# Mutating a minibinder against a Hymenobacter lipocalin-like protein

One tyrosine, on a strand of the target, meets both helices of the starting binder. It belongs to a site that mixes greasy strands with many acidic side chains. The target is a lipocalin-like protein from Hymenobacter, possibly a single domain of it, and the binder has 64 residues. All structures and outcomes here are computed, and no experiment backs them.

Target: MKRLPIAILALACAFTGCKKEEEAAPSKTSLLTARNWRLIADVSSITSGGKTTSYDEFADYDECEKDNFTKFSSDKKVTVDEGKLKCDPNGDQQSSGTWDFNSDQTKLLLDSPDLGGVVIPFELVELGANTMKLRITQTLGADSYSEIYTFSAL

Starting binder: MSEKRTERLERKAKRILSFLENAAEKNGDDDDELLEELIKIFFFLLFASSFFGFHFSSFSFEKQ

Modelled complex:
């Protein structure tokens, strides 16, 4: 019985799914909270009559909006920081809200008192060490509006 | 508050409204409860659009 199955038991890894010490699948919470995130793309799409038309929303952003960054904390706080270029020199440097995952971790639920306390469920399309993609979708009949926000880790 | 940021959000709001109006027309004239739902969808999409690029409590909808 030699290989004490790695008494390491690296409990920090959900070791039931890990075969080695340096698993490449950290938890979604760890990925979300490990880095600050900067928005690098924002594409909206409308599907109607089987045809999809897209718009590059990020190209329409002001430069002062492109330097913002978002931080998710393990205590469920989320902040959006204005970065080096503030759009409103009299505004706050940060705004804050709360985040959580839904029960199956397919959505990131964001809430901000600054936006009236509305909980916004973003689909978690991608969350890795360096990239996060969030989608919001609204369907009305056979037509749909969707928007994908792409973030890069800082 | 940057005037360019406000103008951007207004342009986006117009695109969202255009989507909602066109979709409502395709669903016929069932506009009674549909109007209330369209208003909710409009603000939901606008709030989502504001979360990462714009932070202001004064943009919440207390009629200030």
């Amino acid at each position: 019985m030699k290989r004490l199955p790695i008494a390491i038991l690296a409990l920090a890894c959900a070791f039931t799914g890990c075969k080695k010490e340096e698993e490449a699948a950290p938890s979604k919470t760890s990925l979300l909270t490990a880095r600050n995130w900067r928005l690098i793309a924002d594409v909206s799409s409308i599907t109607s009559g089987g045809k999809t038309t897209s718009y590059d929303e990020f190209a329409d952003y002001d430069e002062c909006e492109k330097d913002n960054f978002t931080k998710f904390s393990s205590d469920k706080k989320v902040t959006v920081d204005e970065g080096k270029l503030k759009c409103d020199p009299n505004g706050d440097q940060q705004s804050s809200g709360t985040w959580d995952f839904n029960s199956d971790q397919t959505k990131l639920l964001l809430d901000s008192p600054d936006l009236g306390g509305v909980v916004i469920p973003f689909e978690l399309v991608e969350l890795g060490a360096n990239t996060m993609k969030l989608r919001i979708t609204q369907t009305l009949g056979a037509d749909s509006y969707s928007e994908i926000y792409t973030f890069s880790a800082l | 508050m940057s005037e360019k940021r406000t103008e951007r959000l207004e342009r986006k709001a117009k695109r969202i409204l255009s989507f909602l109006e066109n979709a409502a027309e395709k669903n016929g004239d069932d506009d009674d409860e549909l109007l209330e739902e369209l208003i909710k969808i409009f603000f939901f999409l606008l709030f989502a659009s504001s979360f990462f690029g714009f932070h202001f409590s004064s943009f919440s909808f207390e009629k200030q």

That tyrosine is the target's Y145. Binder helix 1 lays basic residues against the target's D42, E57, D60, E65 and E147, while helix 2 and the following loop bring mostly hydrophobic ones to its L110, I120, F122 and I136. Mutations are always in the binder, and each mutant is compared with the working design, the best one so far.

## F56Y

F56, in the loop after helix 2, only grazes the target's D114. Put simply, F56Y is predicted to leave the binder sticking just as before. The tyrosine rests against target S112, D114 and L115, but its hydroxyl finds no steady hydrogen bond. The working design keeps F56.

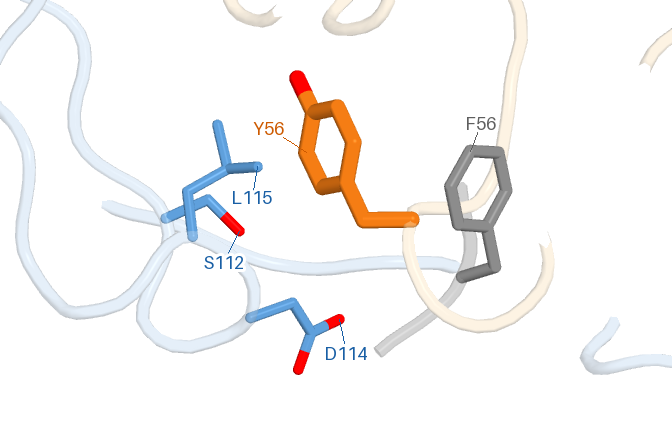
F56Y beside target S112, D114 and L115, with the old side chain gray, the new one orange and target residues blue. The close-ups each come from a single predicted structure, whose polar contacts are dashed; a bond that most other predictions lack is treated as absent in the text.

## F56W

Tryptophan puts a larger ring in place of the same lightly engaged F56. The predicted summary for F56W is a neutral change. W56 lies against target V80, S95, S96, G97 and S112 and makes a backbone hydrogen bond with S95. Binder F47 and H55 lose packing, which may cancel the gain, and F56 stays.

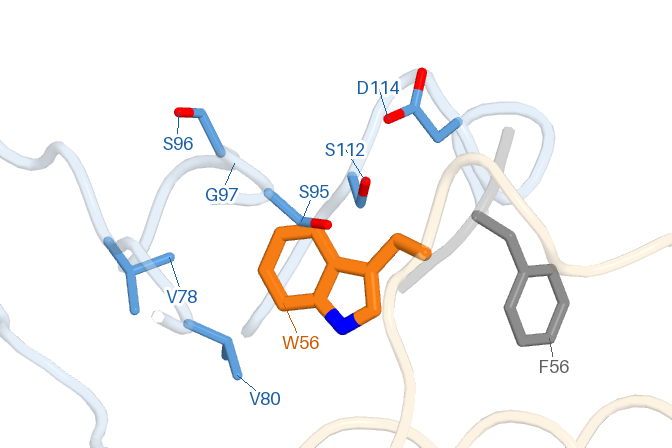
F56W with target V80, S95, S96, G97 and S112.

## L20F

L20, on helix 1, just brushes the target's L140. The L20F variant is expected to bind less tightly than the working design. The ring finds no lasting partner on the target, and binder A23 loses touch with target D143. The extra bulk may disturb how the helices sit, so L20 is retained.

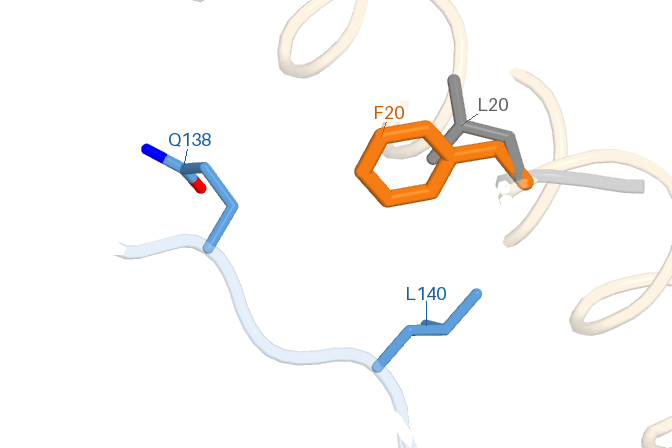
L20F near target Q138 and L140.

## F19L

F19, also on helix 1, covers the target's I46, D143, S144 and Y145. If F19L is tested, it is predicted to come out level with the working design. Leucine gives up D143 and S144 but holds I46 and Y145, suggesting that this hydrophobic contact does not need a ring. The mutation is not adopted.

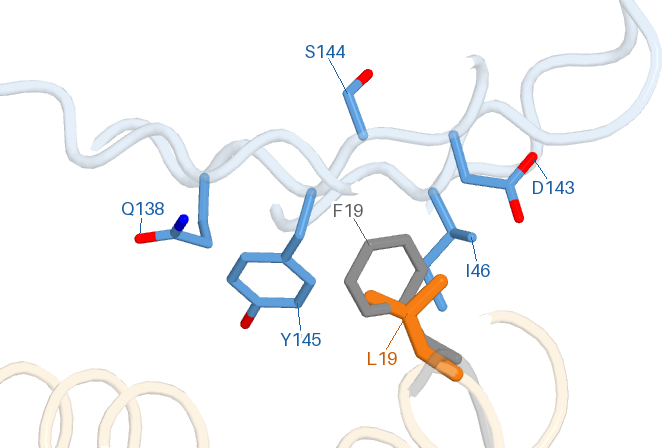
F19L with target I46, D143, S144 and Y145.

## A24F and F51M

A24 on helix 1 hardly reaches the target's L140, while F51 on helix 2 sits against its L110, S112 and L115. With A24F and F51M on the binder, predicted binding is flat. F24 has no steady target contact, and flexible M51 keeps the old partners while adding I120 and F122. Either mutation could be masking the other's effect, and neither is kept.

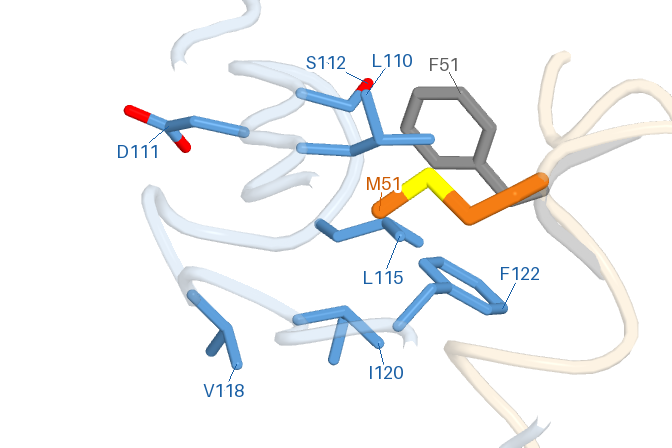
F51M among target L110, S112, L115, I120 and F122.

## I41V

I41, on helix 2, leans on the target's Q138. Put simply, I41V leaves the modelled grip as it was. Valine, another branched hydrophobic residue, still reaches Q138, so the missing carbon seems dispensable. I41 remains in place.

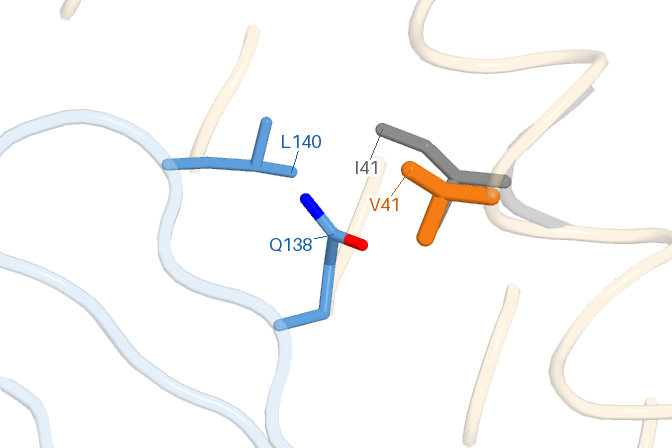
I41V next to target Q138 and L140.

## K26I and L45F

K26 on helix 1 forms a hydrogen bond with the target's S48 and a salt bridge with its D143. L45 on helix 2 nestles against target Q138 and Y145. In summary, K26I with L45F is a predicted setback.

I26 can make neither polar bond and only skims D143, while F45 keeps its partners and adds I136. Losing the salt bridge is a plausible cause, but so is crowding by the ring, and this mutant cannot separate them. Both mutations are dropped.

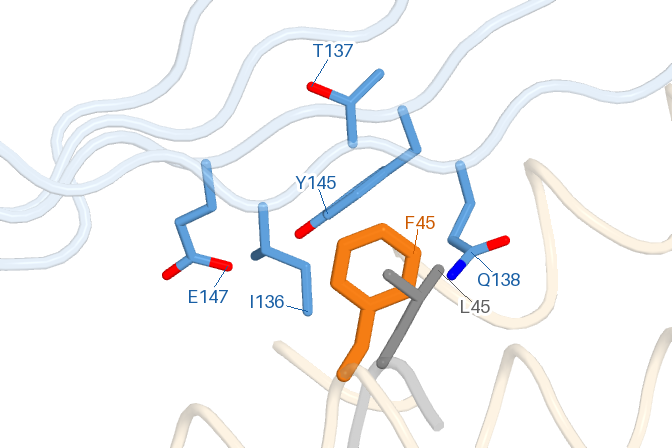
L45F with target I136, Q138 and Y145.

## K26R

Here K26, with its bonds to target S48 and D143, changes alone to arginine. The K26R variant should, by prediction, bind more tightly than the working design.

R26 preserves both bonds and also packs against target G49 and D143. Nearby, binder N27 gains a hydrogen bond to the backbone of target L140, and binder I41 and F44 pick up L140 and Q138, respectively. Arginine's longer reach and broad charged tip probably suit this polar spot, and may help seat the neighbouring residues. K26R joins the working design.

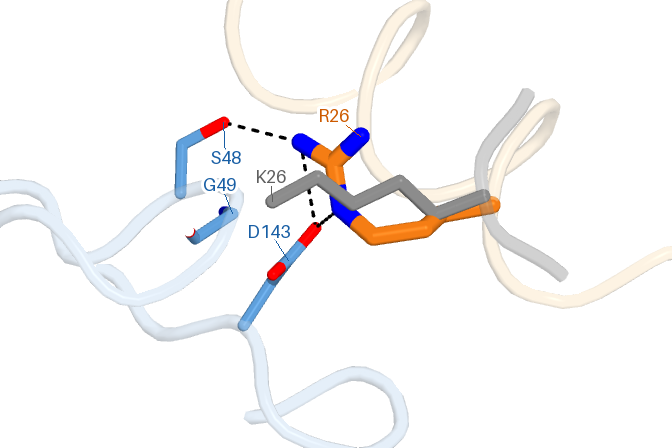
K26R with target S48, G49 and D143.

## F54R

F54, in the loop after helix 2, makes only glancing contact with the target's E65. If F54R is tested, the expectation is a tie with the working design. The arginine hovers near target E65, N68, V80 and E82 without settling into a salt bridge. F54 is retained.

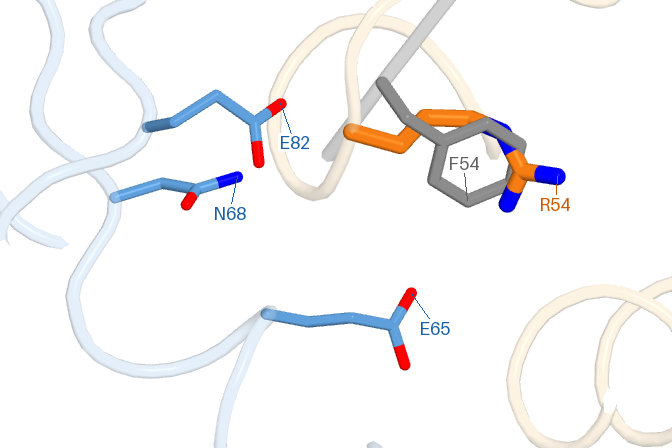
F54R near target E65, N68 and E82.

## F52A

F52, just past helix 2, fills a hydrophobic patch formed by the target's L110, F122, L134 and F151. With F52A on the binder, computed binding holds steady.

Alanine touches only F122 and Y149, a considerable loss of packing. However, binder F51 gains target D111, I120 and F122, so the neighbouring ring may be compensating. The working design keeps F52.

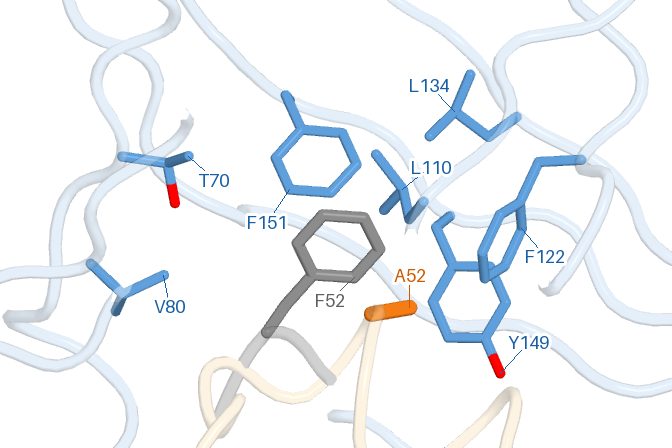
F52A with target L110, F122, L134, Y149 and F151.

## F54M

Methionine now replaces F54, the ring that grazes target E65. Put simply, the F54M binder is predicted to stick about as well as before. M54 has no persistent target contact, so there is apparently little lost or gained. The mutation is set aside.

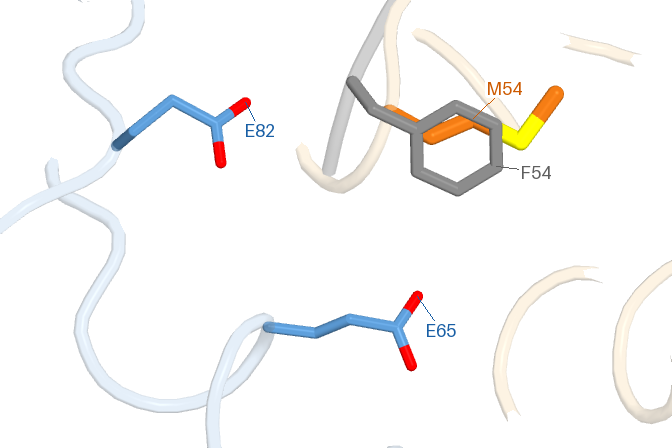
F54M near target E65 and E82.

## H55R

In the working design, loop residue H55 rests on the target's S95. For H55R, the computed verdict is no real change. Arginine rests on S95 too and forms no salt bridge with the nearby acids, which may be why its charge brings no benefit. H55 stays.

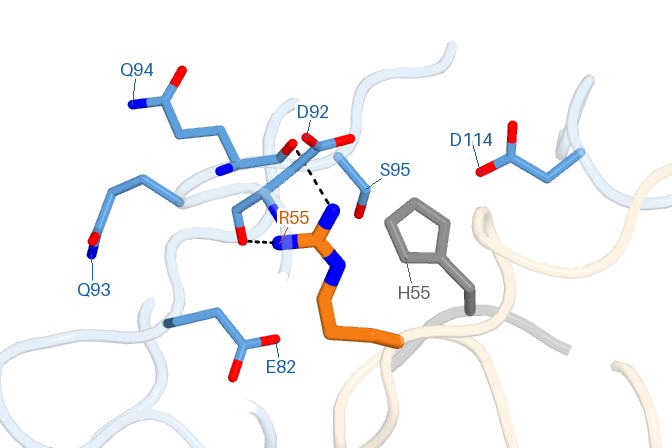
H55R with target S95 and the surrounding E82, D92, Q94 and D114.

## F47L

F47, on helix 2, lies against L115 and V118 in a target loop. The F47L variant is expected to bind as well as the working design. Leucine keeps both partners, so a smaller greasy side chain seems sufficient here. F47 is left unchanged.

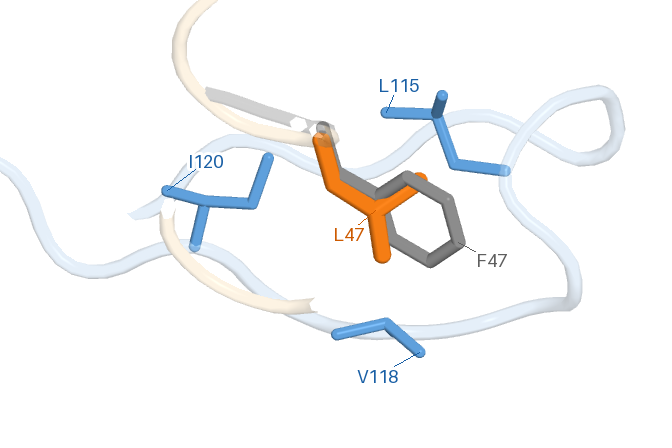
F47L against target L115 and V118.

## I16G and H55A

I16 on helix 1 presses on the target's Y145, and H55 in the loop touches its S95. If I16G and H55A are tested together, they are predicted to fall behind the working design.

Neither small replacement holds on to the target, and binder I41 and L45 lose target L140 and Q138, respectively. Glycine both uncovers the tyrosine and tends to destabilize helices, making I16G a reasonable suspect, though H55A may share the cost. Neither is carried forward.

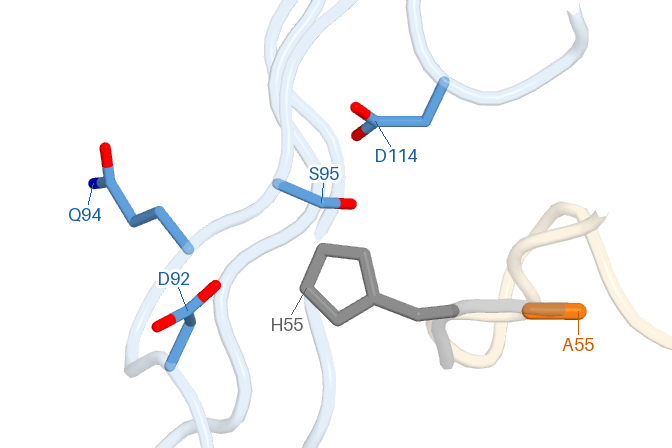
H55A near target D92, Q94, S95 and D114.

## R5Q

R5, early in helix 1, sits against the target's E65 and C87 but has no salt bridge in the working design. With R5Q on the binder, predicted binding goes up.

Glutamine keeps both contacts and adds a hydrogen bond to E65. Binder R8 already pairs with that glutamate in the starting design, so a shorter, neutral donor may fit better than another positive charge. R5Q is carried forward alongside K26R.

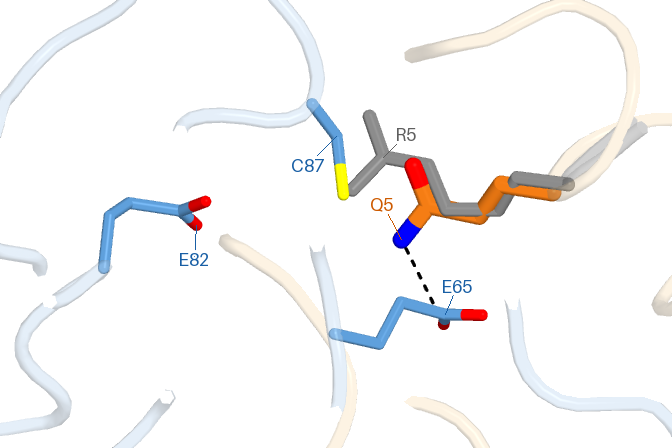
R5Q with target E65, E82 and C87.

## A23Y and G53T

A23 on helix 1 touches the target's L140 and D143, and G53 in the loop makes a backbone hydrogen bond with its N68. Put simply, A23Y with G53T is predicted to make the binder stick more tightly.

Y23 offers a larger surface to the same partners, and binder F19 now reaches L140 as well. T53 packs against target Y61 and E65, while the backbone bond to N68 passes to binder F52. Either side chain could be filling unused space, so the credit belongs to the pair. Both enter the working design.

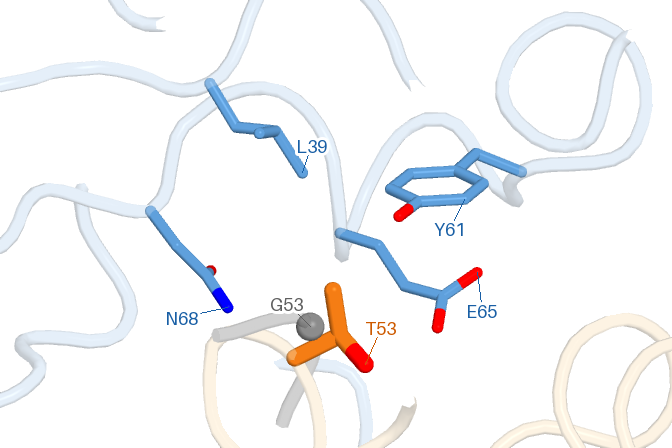
G53T with target Y61, E65 and N68.

## L45Y

This mutant changes only L45, the helix 2 leucine against target Q138 and Y145. The modelled summary for L45Y is a step backward.

The tyrosine adds packing with target I136 and T137 and hydrogen bonds to the backbone of T137 and Q138, while binder F44 loses I136 and gains V118. More contacts need not mean a better fit. Both mutants with a ring at position 45 fare worse, hinting that space is tight, although the earlier one also carried K26I. L45 stays.

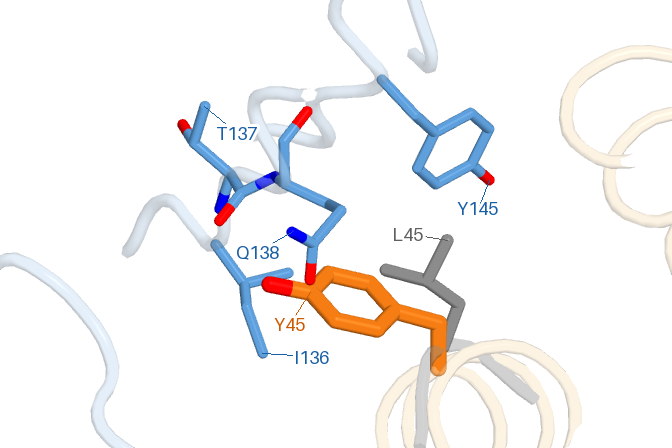
L45Y with target I136, T137, Q138 and Y145.

## F54R with T53 next door

F54R returns in the updated working design, where F54 has no steady target contact. This variant is predicted to bind about as well as the working design.

R54 now forms a salt bridge with target E82 and hydrogen bonds to S95 and the backbone of D92 and Q94. Binder H55, however, loses its hold on E82 and Q94. The arginine appears to be taking over its neighbour's partners, and it is not kept.

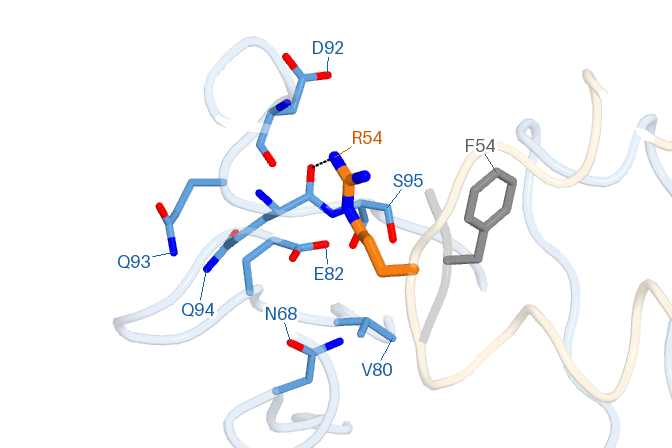
F54R with target V80, E82, D92, Q94 and S95.

## S2T

S2, ahead of helix 1, hydrogen-bonds to the target's D62 and pairs backbone to backbone with its C87. If S2T is tested, it should come out level, according to the prediction. Threonine keeps the D62 bond and packs on both residues, but the backbone pairing goes, as does the bond from binder R26 to target S48. The changes seem to balance, and S2 is retained.

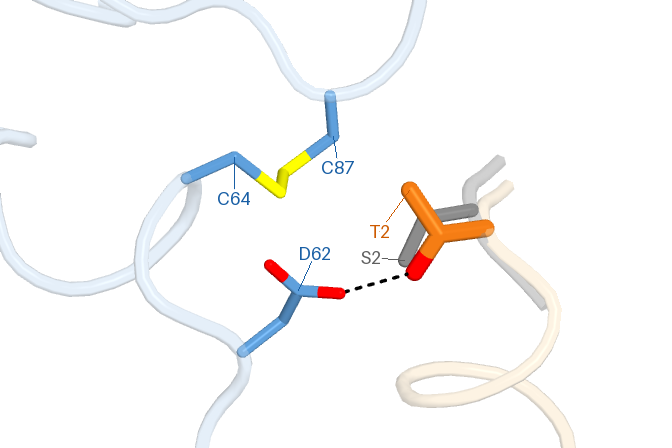
S2T with target D62, C64 and C87.

## The final design

The best design carries R5Q, A23Y, K26R and G53T. It is predicted to bind far better than the starting binder, and its interface is modelled with confidence.

Final binder: MSEKQTERLERKAKRILSFLENYAERNGDDDDELLEELIKIFFFLLFASSFFTFHFSSFSFEKQ

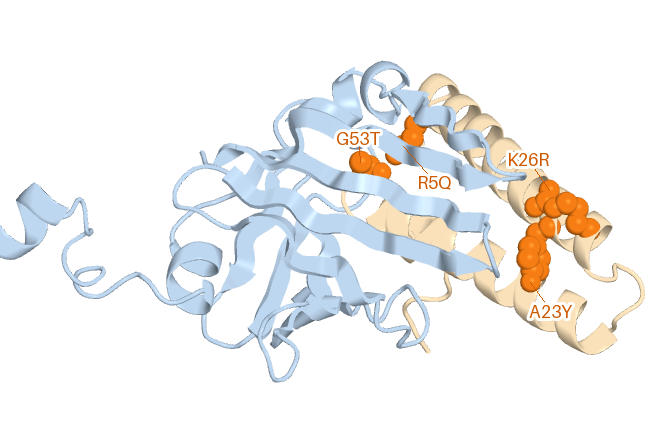
The final complex, with the target pale blue, the binder pale orange and the side chains that differ from the start as orange spheres.

## What this target wants from a binder

The predictions favor a helix 1 that answers the target's acids. Binder R8, R11, K12 and R15 form salt bridges with target E65, D60, D42 and E147, and E57, though none was mutated. Position 26 does best with arginine facing S48 and D143, whereas position 5 prefers a neutral glutamine donating to E65.

The hydrophobic interface rests on binder I16, F19 and L45 around target Y145, with F44, A48, F51 and F52 over the patch containing L110, I120, F122 and I136. Smaller nonpolar residues are tolerated individually at 19, 41, 47 and even 52. Tyrosine at 23 and threonine at 53 are favored as a pair, while the substitutions tried at 54 and 56 make little predicted difference.

The predictions argue against phenylalanine at 20 and tyrosine at 45, and against the pairs K26I with L45F and I16G with H55A. They also give little reward to new contacts that displace a neighbouring residue's existing ones.